Scientist: The target is an EthD family reductase from Pseudomonadota.

Target sequence: MADKTYWKILLLMKRKPGTTMAQFEDYYENHHVPLCRPYMQGIARYFRRYLTPQPHAESGTCEELPYDVISEMWFEDEATFQGTLGYITTTVMPDEVVQDELKFFHRPTMRIATVVERETDMSV

Starting nanobody, numbered sequentially along its chain: QVQLQESGGGLVAAGGSLRLSCAASGNTFGIVVMGWYRQAPGKERELVASINDEGRTNYADSVKGRFTISRDNAKNTVYLAMASLKPEDTAVYYCAAFAPRIVGGRPLPFNTIFYWGQGTQVTVSS

The two are predicted to dock like this:
């Protein structure tokens, strides 16, 4: 596909205090994702990108990141992307999803973002 | 199945005010969110403001404190009160409505039907 376009919504999330990254990933992948799956018709690709702090040469520390995971929802259809974005920025998710998020997310820290992508052609 | 009709656009001097209206008709069941988008020449369409059926609102940073969205659920009508208008607010303003698809009684937040109208021009002169 020479020009497959995706519209993307990012969820920036922090684990619930007192959980390890291993516990967080295990719950998200093995419990939360399956619970949410019936609600996710319309998403073309769904990623969870777990973040590992790395030292910066000047700061010298592995300071705690403000988020532990970037979850990405990719849409092939602009109308579905816009509709989903309108819903999730104004309306609480179904109760069973919210109650499950409370078990492993720090929900007050959650953020929603969209992206503007700029690509440099590295082949030239 | 859902028709959106905007009104209230026009030419206004900088610092002035306008009030846009949008009435939804047809099969309005399931509309959860209504809102306004705008598109200036040569730019992409952007969200201006939205409001859900419980009155929760969101605003673009560029309009906070100047624009107010409101909704009359009985009339299926959304309003945008625009104050302290700037030339940068010049755009076609589109009414939008969002309804999650429902399958087996379950709303699908990530499969939400998007409707919008034909647009109404707002021009702010200096």
């Amino acid at each position: 596909m020479a020009d497959k376009t995706y519209w993307k919504i990012l969820l920036l999330m922090k684990r619930k205090p007192g959980t390890t990254m291993a516990q967080f990933e295990d719950y998200y992948e093995n419990h939360h994702v399956p619970l949410c799956r019936p609600y996710m018709q319309g998403i073309a690709r769904y990623f969870r990108r777990y973040l590992t702090p790395q030292p910066h040469a000047e700061s010298g520390t592995c300071e705690e990141l403000p988020y532990d995971v970037i979850s990405e929802m990719w849409f092939e259809d602009e109308a579905t992307f816009q509709g989903t974005l309108g819903y999730i920025t104004t309306t609480v998710m179904p109760d069973e999803v919210v109650q499950d998020e409370l078990k492993f997310f720090h929900r007050p820290t959650m953020r929603i973002a969209t992206v503007v992508e700029r690509e440099t052609d590295m082949s030239v | 199945q859902v028709q959106l009709q905007e009104s209230g656009g026009g030419l206004v001097a900088a610092g002035g005010s306008l009030r846009l209206s949008c009435a939804a008709s047809g099969n309005t069941f399931g509309i959860v969110v209504m809102g306004w988008y705008r598109q200036a020449p040569g730019k992409e369409r952007e969200l201006v403001a939205s409001i859900n059926d419980e009155g929760r609102t969101n605003y673009a940073d560029s309009v906070k404190g100047r624009f107010t969205i409101s909704r009359d659920n009985a009339k299926n009508t959304v309003y945008l009160a625009m104050a302290s208008l700037k030339p940068e607010d010049t755009a076609v303003y589109y009414c939008a409505a969002f309804a999650p698809r429902i399958v087996g009684g379950r709303p699908l937040p990530f499969n939400t039907i998007f409707y919008w109208g034909q647009g109404t021009q707002v021009t702010v002169s200096s």

Colleague: Every structure and binding outcome here is a prediction, and nothing has been measured.

Scientist: The first round changes the nanobody's phenylalanine 110 to proline, in CDR3. What happens?

Colleague: It is predicted to bind more weakly than the starting design, which remains the parent. Neither can be placed reliably on the target, so contacts offer no explanation.

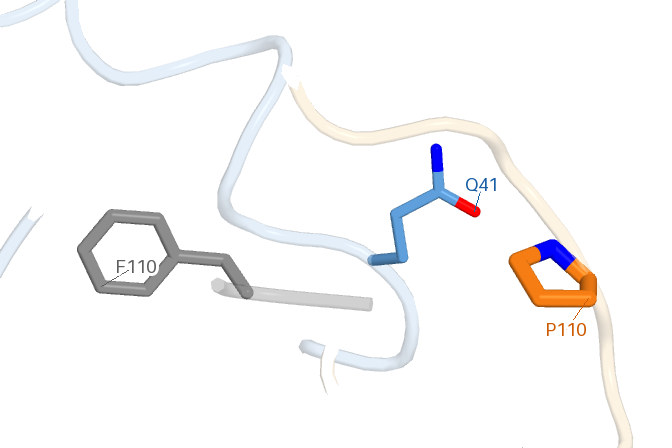
Phenylalanine 110 to proline near target Gln41, with the old binder laid onto the new pose and, as in all close-ups, the old side chain gray, the new orange and target residues blue. Each close-up shows one of several predicted models, with close polar atoms joined by dashes; some don't hold up in repeat predictions, and the text doesn't count them.

Scientist: What about proline 100 to threonine with proline 109 to arginine, both in CDR3?

Colleague: Weaker binding is predicted, so both are dropped. Losing prolines could loosen the loop, but the binding position remains uncertain and neither replacement can be singled out.

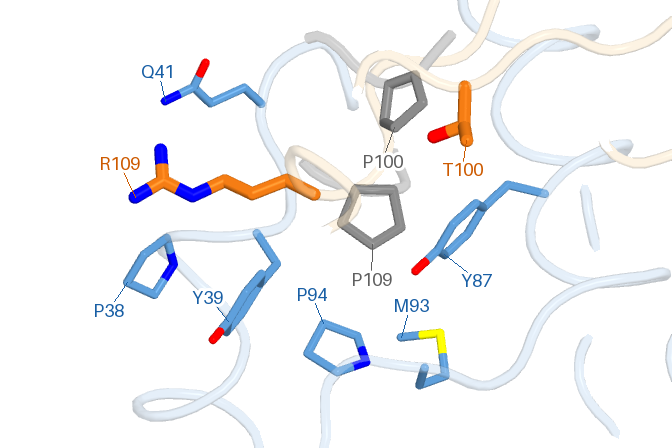
Proline 100 to threonine and proline 109 to arginine, with target Pro38, Tyr39, Gln41, Tyr87, Met93 and Pro94.

Scientist: And proline 100 to glutamine with leucine 108 to methionine?

Colleague: Predicted binding is about the same. The model does settle into a position, with Gln100 against target Tyr87 and Met108 against target Pro38, Tyr39 and Gln41. That brings no clear gain, and the parent stays.

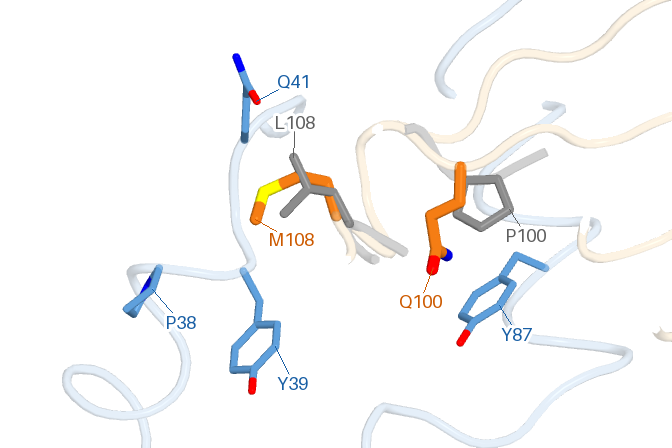
Proline 100 to glutamine and leucine 108 to methionine, with target Pro38, Tyr39, Gln41 and Tyr87.

Scientist: Suppose it's proline 100 to threonine with leucine 108 to isoleucine.

Colleague: Again predicted binding hardly changes, and neither is kept. There is no dependable placement to interpret, though threonine 100 evidently isn't always accompanied by a loss.

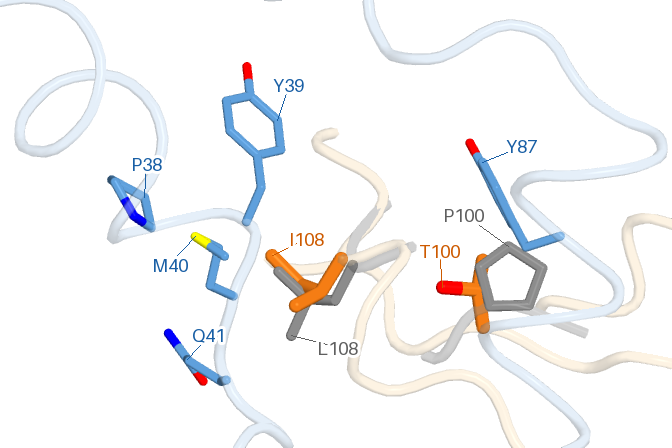
Proline 100 to threonine and leucine 108 to isoleucine, with target Pro38, Tyr39, Met40, Gln41 and Tyr87.

Scientist: Over in CDR1, how does valine 33 to tyrosine fare?

Colleague: That variant is predicted to bind more weakly and is set aside. Tyrosine is much bulkier, but with both complexes uncertain, I can't point to a clash.

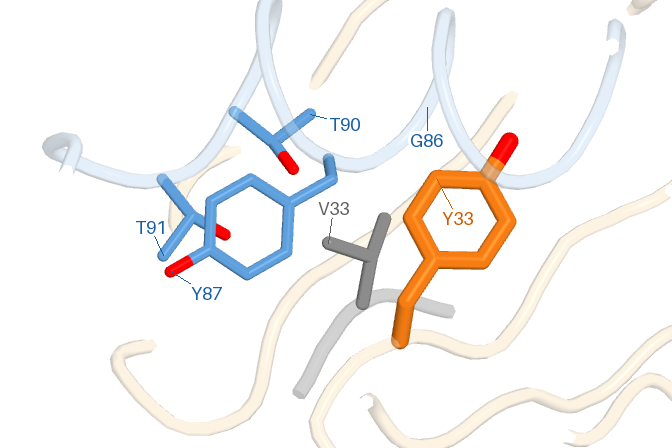
Valine 33 to tyrosine, with target Gly86, Tyr87, Thr90 and Thr91.

Scientist: What does arginine 106 to asparagine do in CDR3?

Colleague: It leaves predicted binding essentially unchanged, so the parent keeps arginine. Neither version docks convincingly, which leaves the role of the positive charge open.

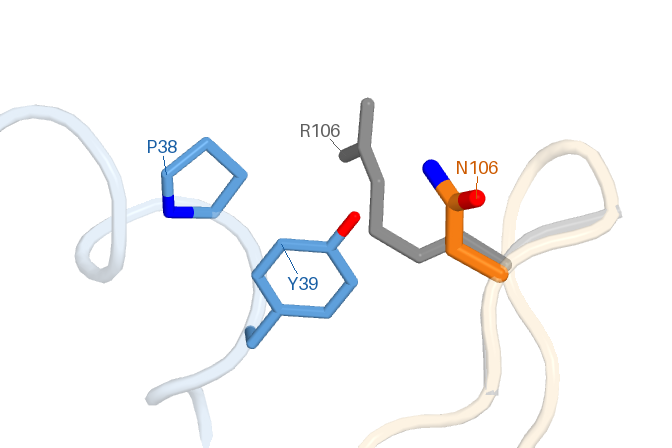
Arginine 106 to asparagine, with target Pro38 and Tyr39.

Scientist: Next come proline 107 to isoleucine and phenylalanine 110 to tryptophan, in the same loop.

Colleague: This design is predicted to bind more tightly and becomes the parent. The previously uncertain complex now has a defined arrangement. Trp110 nestles among target Met40, Ile43, Met73, Phe75, Thr84, Ile88 and Met93, and its backbone hydrogen-bonds to Thr84. Ile107 only grazes target Tyr39 and Tyr87.

Scientist: Is the tryptophan responsible?

Colleague: Plausibly, since its broad ring suits a mostly hydrophobic pocket lined by strand, loop and helix residues. But the replacements arrive together, and removing a proline could also reshape CDR3.

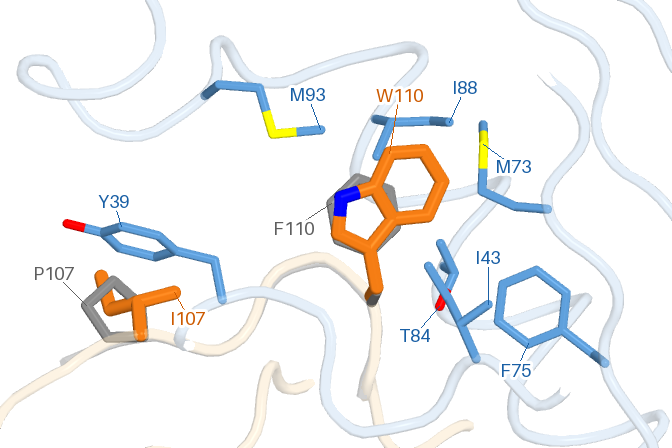
Proline 107 to isoleucine and phenylalanine 110 to tryptophan, with target Tyr39, Ile43, Met73, Phe75, Thr84, Ile88 and Met93.

Scientist: From that parent, what about phenylalanine 98 to valine with threonine 112 to isoleucine, both in CDR3?

Colleague: The pair is predicted to bind far more weakly and is discarded. In the parent, Phe98 lies over target Gly83 and Gly86, while Thr112 meets Gly83 and Tyr87. The variant has no reliable placement. Glycines leave a flat patch on a helix that a ring may cover better than valine, although either replacement could be the cause.

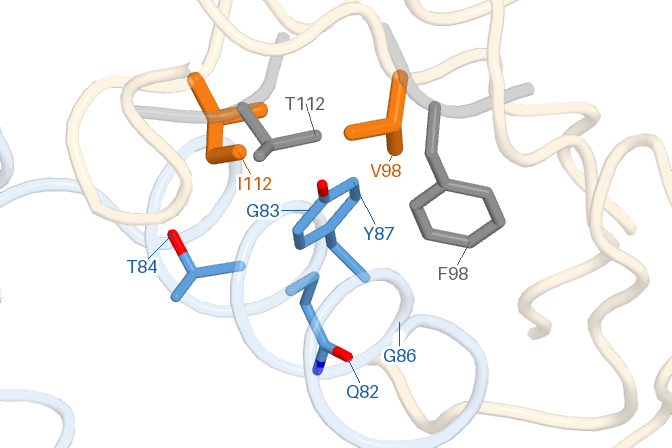
Phenylalanine 98 to valine and threonine 112 to isoleucine, with target Gln82, Gly83, Thr84, Gly86 and Tyr87.

Scientist: And valine 33 to aspartate together with proline 109 to asparagine?

Colleague: Much weaker binding is predicted, so neither carries forward. Val33 normally rests against target Tyr87 and Thr90, and Pro109 against Tyr39, Tyr87, Met93 and Pro94. After the change, the complex becomes uncertain. Both replacements put polar groups at largely nonpolar contacts, which is probably costly, but their effects can't be separated.

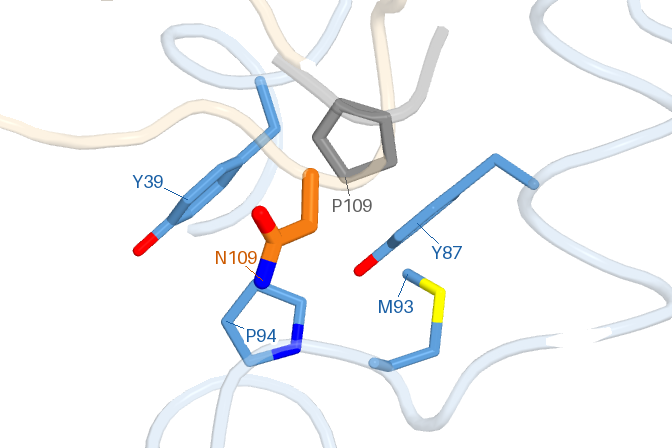
Proline 109 to asparagine, with target Tyr39, Tyr87, Met93 and Pro94.

Scientist: How about isoleucine 102 to threonine, also in CDR3?

Colleague: It is predicted to bind more weakly, and isoleucine stays. Ile102 has no consistent contact with the target, yet the threonine variant loses its well-defined placement. Contacts don't explain this, though an effect on loop shape is possible.

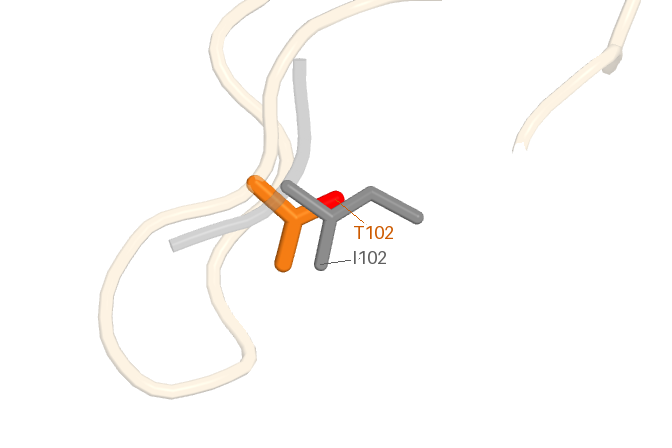
Isoleucine 102 to threonine, with no target residue close enough to draw.

Scientist: Toward the end of CDR3, what follows from phenylalanine 114 to valine?

Colleague: The design is predicted to bind far more tightly, making it the new parent. Phe114 lies against target Gln82 and Gly83, whereas Val114 touches just Gly83, so extra contact isn't the explanation. A smaller side chain may let the nanobody sit more comfortably against this helix.

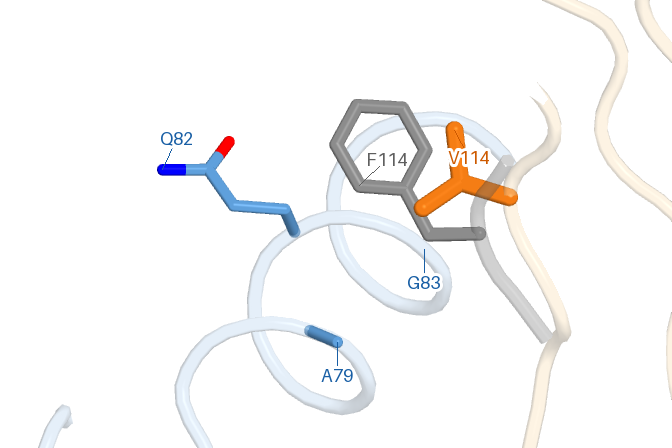
Phenylalanine 114 to valine, with target Ala79, Gln82 and Gly83.

Scientist: What happens with isoleucine 107 to alanine?

Colleague: That is predicted to bind much more weakly, so Ile107 is retained. Isoleucine brushes target Tyr39 and Tyr87, and alanine brushes only Tyr39. Elsewhere, binder Val114 picks up target Ala79, while binder Asn52 loses its hydrogen bond to target Thr91. Such a large loss from so light a contact suggests that isoleucine helps position the loop.

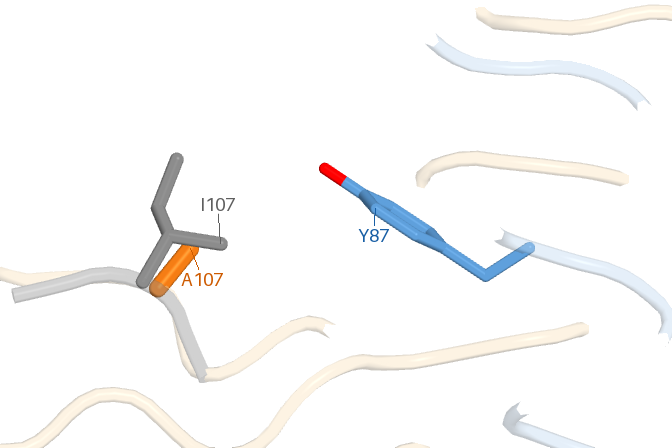
Isoleucine 107 to alanine, with target Tyr87.

Scientist: And next door, arginine 106 to phenylalanine?

Colleague: Here the prediction is weaker binding, and the parent stands. Both side chains lie against target Pro38 and Tyr39, but only arginine hydrogen-bonds to Tyr39. Binder Trp110 also loses contact with target Phe75. A polar group seems useful here, which is compatible with the neutral asparagine result, although that comes from a poorly defined complex.

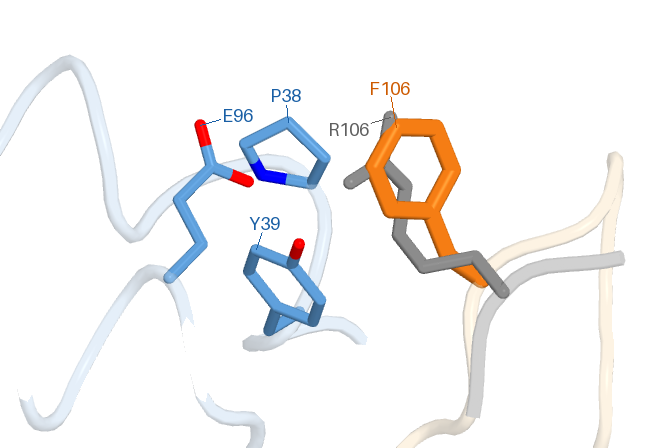
Arginine 106 to phenylalanine, with target Pro38, Tyr39 and Glu96.

Scientist: What about phenylalanine 29 to serine in CDR1, with phenylalanine 98 to histidine?

Colleague: Together they are predicted to bind more tightly, and both enter the parent. Position 29 makes no lasting target contact either way. His98 still covers target Gly83 and Gly86 and adds a hydrogen bond to the Gly83 backbone. Binder Thr112 gains a backbone hydrogen bond to target Thr84, and binder Val114 reaches target Gln82. A ring with polar nitrogens seems suited to exposed helix backbone, but Ser29 may contribute too.

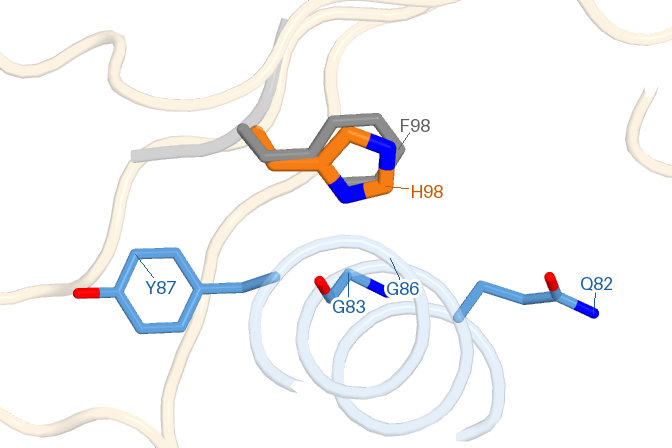
Phenylalanine 98 to histidine, with target Gln82, Gly83, Gly86 and Tyr87.

Scientist: How does threonine 112 to glutamine compare with that parent?

Colleague: It is predicted to bind far more weakly and isn't kept. Thr112 touches target Gly83 and Tyr87 and bonds through its backbone to Thr84. Gln112 instead lies against Thr80, Gly83 and Thr84, without that bond. Binder Val33 moves from target Tyr87 and Thr90 to Gly86, and binder Ser50 loses its hydrogen bond to Thr90. Despite new contacts near target Ala79 and Gln82, the larger side chain appears to push the nanobody out of register.

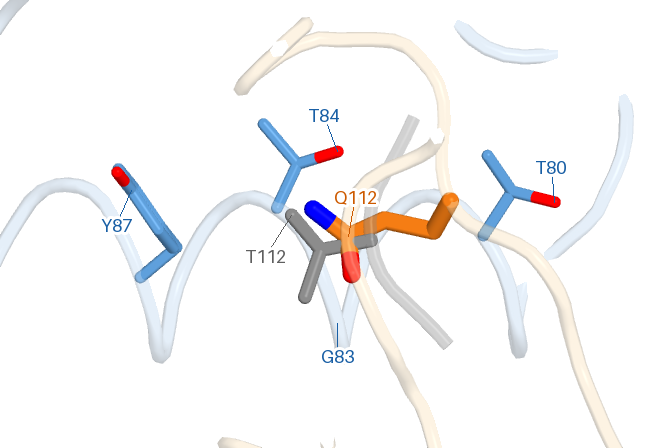
Threonine 112 to glutamine, with target Thr80, Gly83, Thr84 and Tyr87.

Scientist: Now take asparagine 58 to histidine in CDR2, with isoleucine 113 to histidine in CDR3.

Colleague: Predicted binding is much weaker, so both are left behind. Asn58 hydrogen-bonds to target Thr90 and the backbone of Thr89, whereas His58 merely skims Gln82. Position 113 loses its faint contact with target Gly83. Binder Thr112 gains packing against target Thr84, but binder Ser50 and Val114 let go of target Thr90 and Gln82, respectively. The broken hydrogen bonds are a likely cause, though His113 could share the blame.

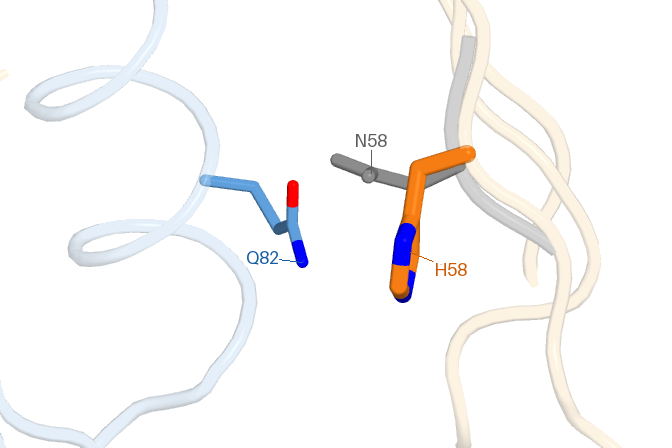
Asparagine 58 to histidine near target Gln82, with the old binder laid onto the new pose.

Scientist: Also in CDR2, what does asparagine 52 to isoleucine do?

Colleague: This variant is predicted to bind far more weakly, and asparagine stays. Asn52 rests on target Thr90 and hydrogen-bonds to its backbone and to Thr91. Isoleucine's side chain can't make those bonds and ends up against Gly86. Binder Val33 and Ser50 lose their usual partners, while framework Tyr37 and Leu47 meet target Ala79 and Glu78. I infer that the small amide helps hold the nanobody at the helix's end.

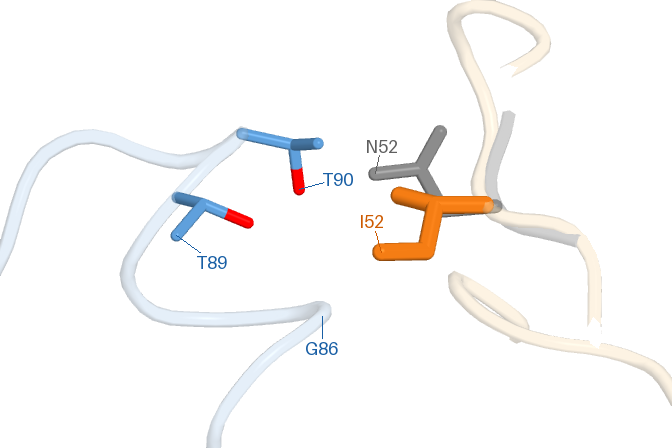
Asparagine 52 to isoleucine, with target Gly86, Thr89 and Thr90 and the old binder laid onto the new pose.

Scientist: And proline 100 to glycine?

Colleague: Far weaker binding is predicted, so the parent is unchanged. Pro100 sits against target Tyr87, and with glycine the complex can no longer be placed reliably. Glycine removes the side chain and frees the backbone, and either could matter. The earlier neutral pairs containing glutamine or threonine suggest that proline may not be the only option.

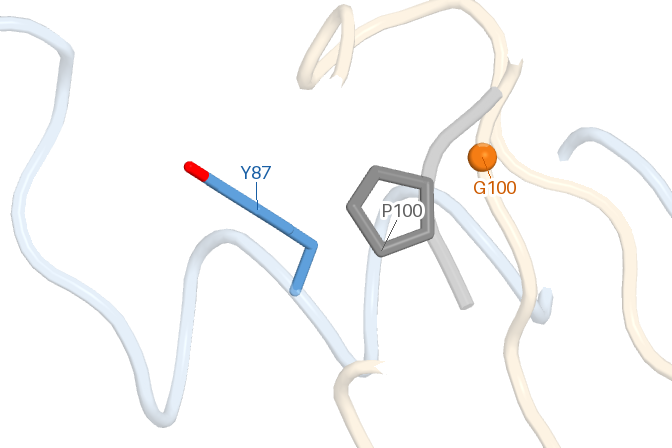
Proline 100 to glycine, with target Tyr87.

Scientist: Which design comes out best overall?

Colleague: The one carrying Ser29, His98, Ile107, Trp110 and Val114. It is predicted to bind far more tightly than the start, with a confidently modelled interface.

Its sequence is: QVQLQESGGGLVAAGGSLRLSCAASGNTSGIVVMGWYRQAPGKERELVASINDEGRTNYADSVKGRFTISRDNAKNTVYLAMASLKPEDTAVYYCAAHAPRIVGGRILPWNTIVYWGQGTQVTVSS

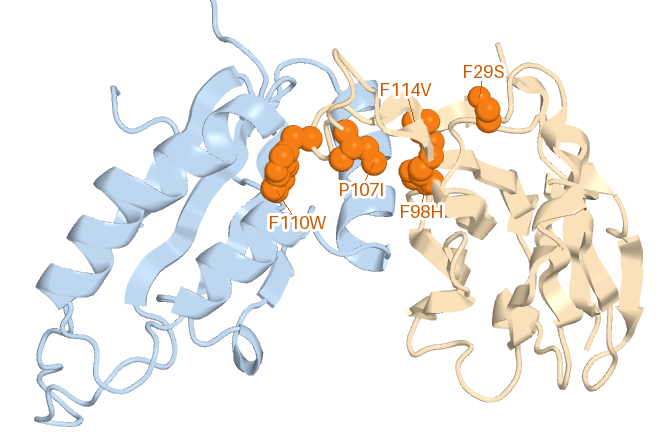
The whole final complex, with the target pale blue, the binder pale orange and side chains that differ from the start as orange spheres.

Scientist: So what does this target want from a binder?

Colleague: The predictions favor a large aromatic at binder position 110, where tryptophan fills the pocket formed by target Ile9, Met40, Ile43, Met73, Phe75, Thr84, Ile88 and Met93. Around target Tyr87 and Tyr39, they favor nonpolar packing from binder Val33, Pro100, Leu108 and Pro109, supported by Ile107, with Arg106 hydrogen-bonding to Tyr39.

Along the target helix at Gly83 and Gly86, they favor a flat ring at binder position 98 and compact side chains at 112 and 114. At target Thr89 through Thr91, they favor small hydrogen-bonding residues, namely binder Ser50, Asn52 and Asn58.

They argue against bulk at 112 or 114, hydrophobic replacements at 52 or 106, and stripping the side chain from 100 or 107. Even binder Ile102, with no steady target contact, appears worth keeping.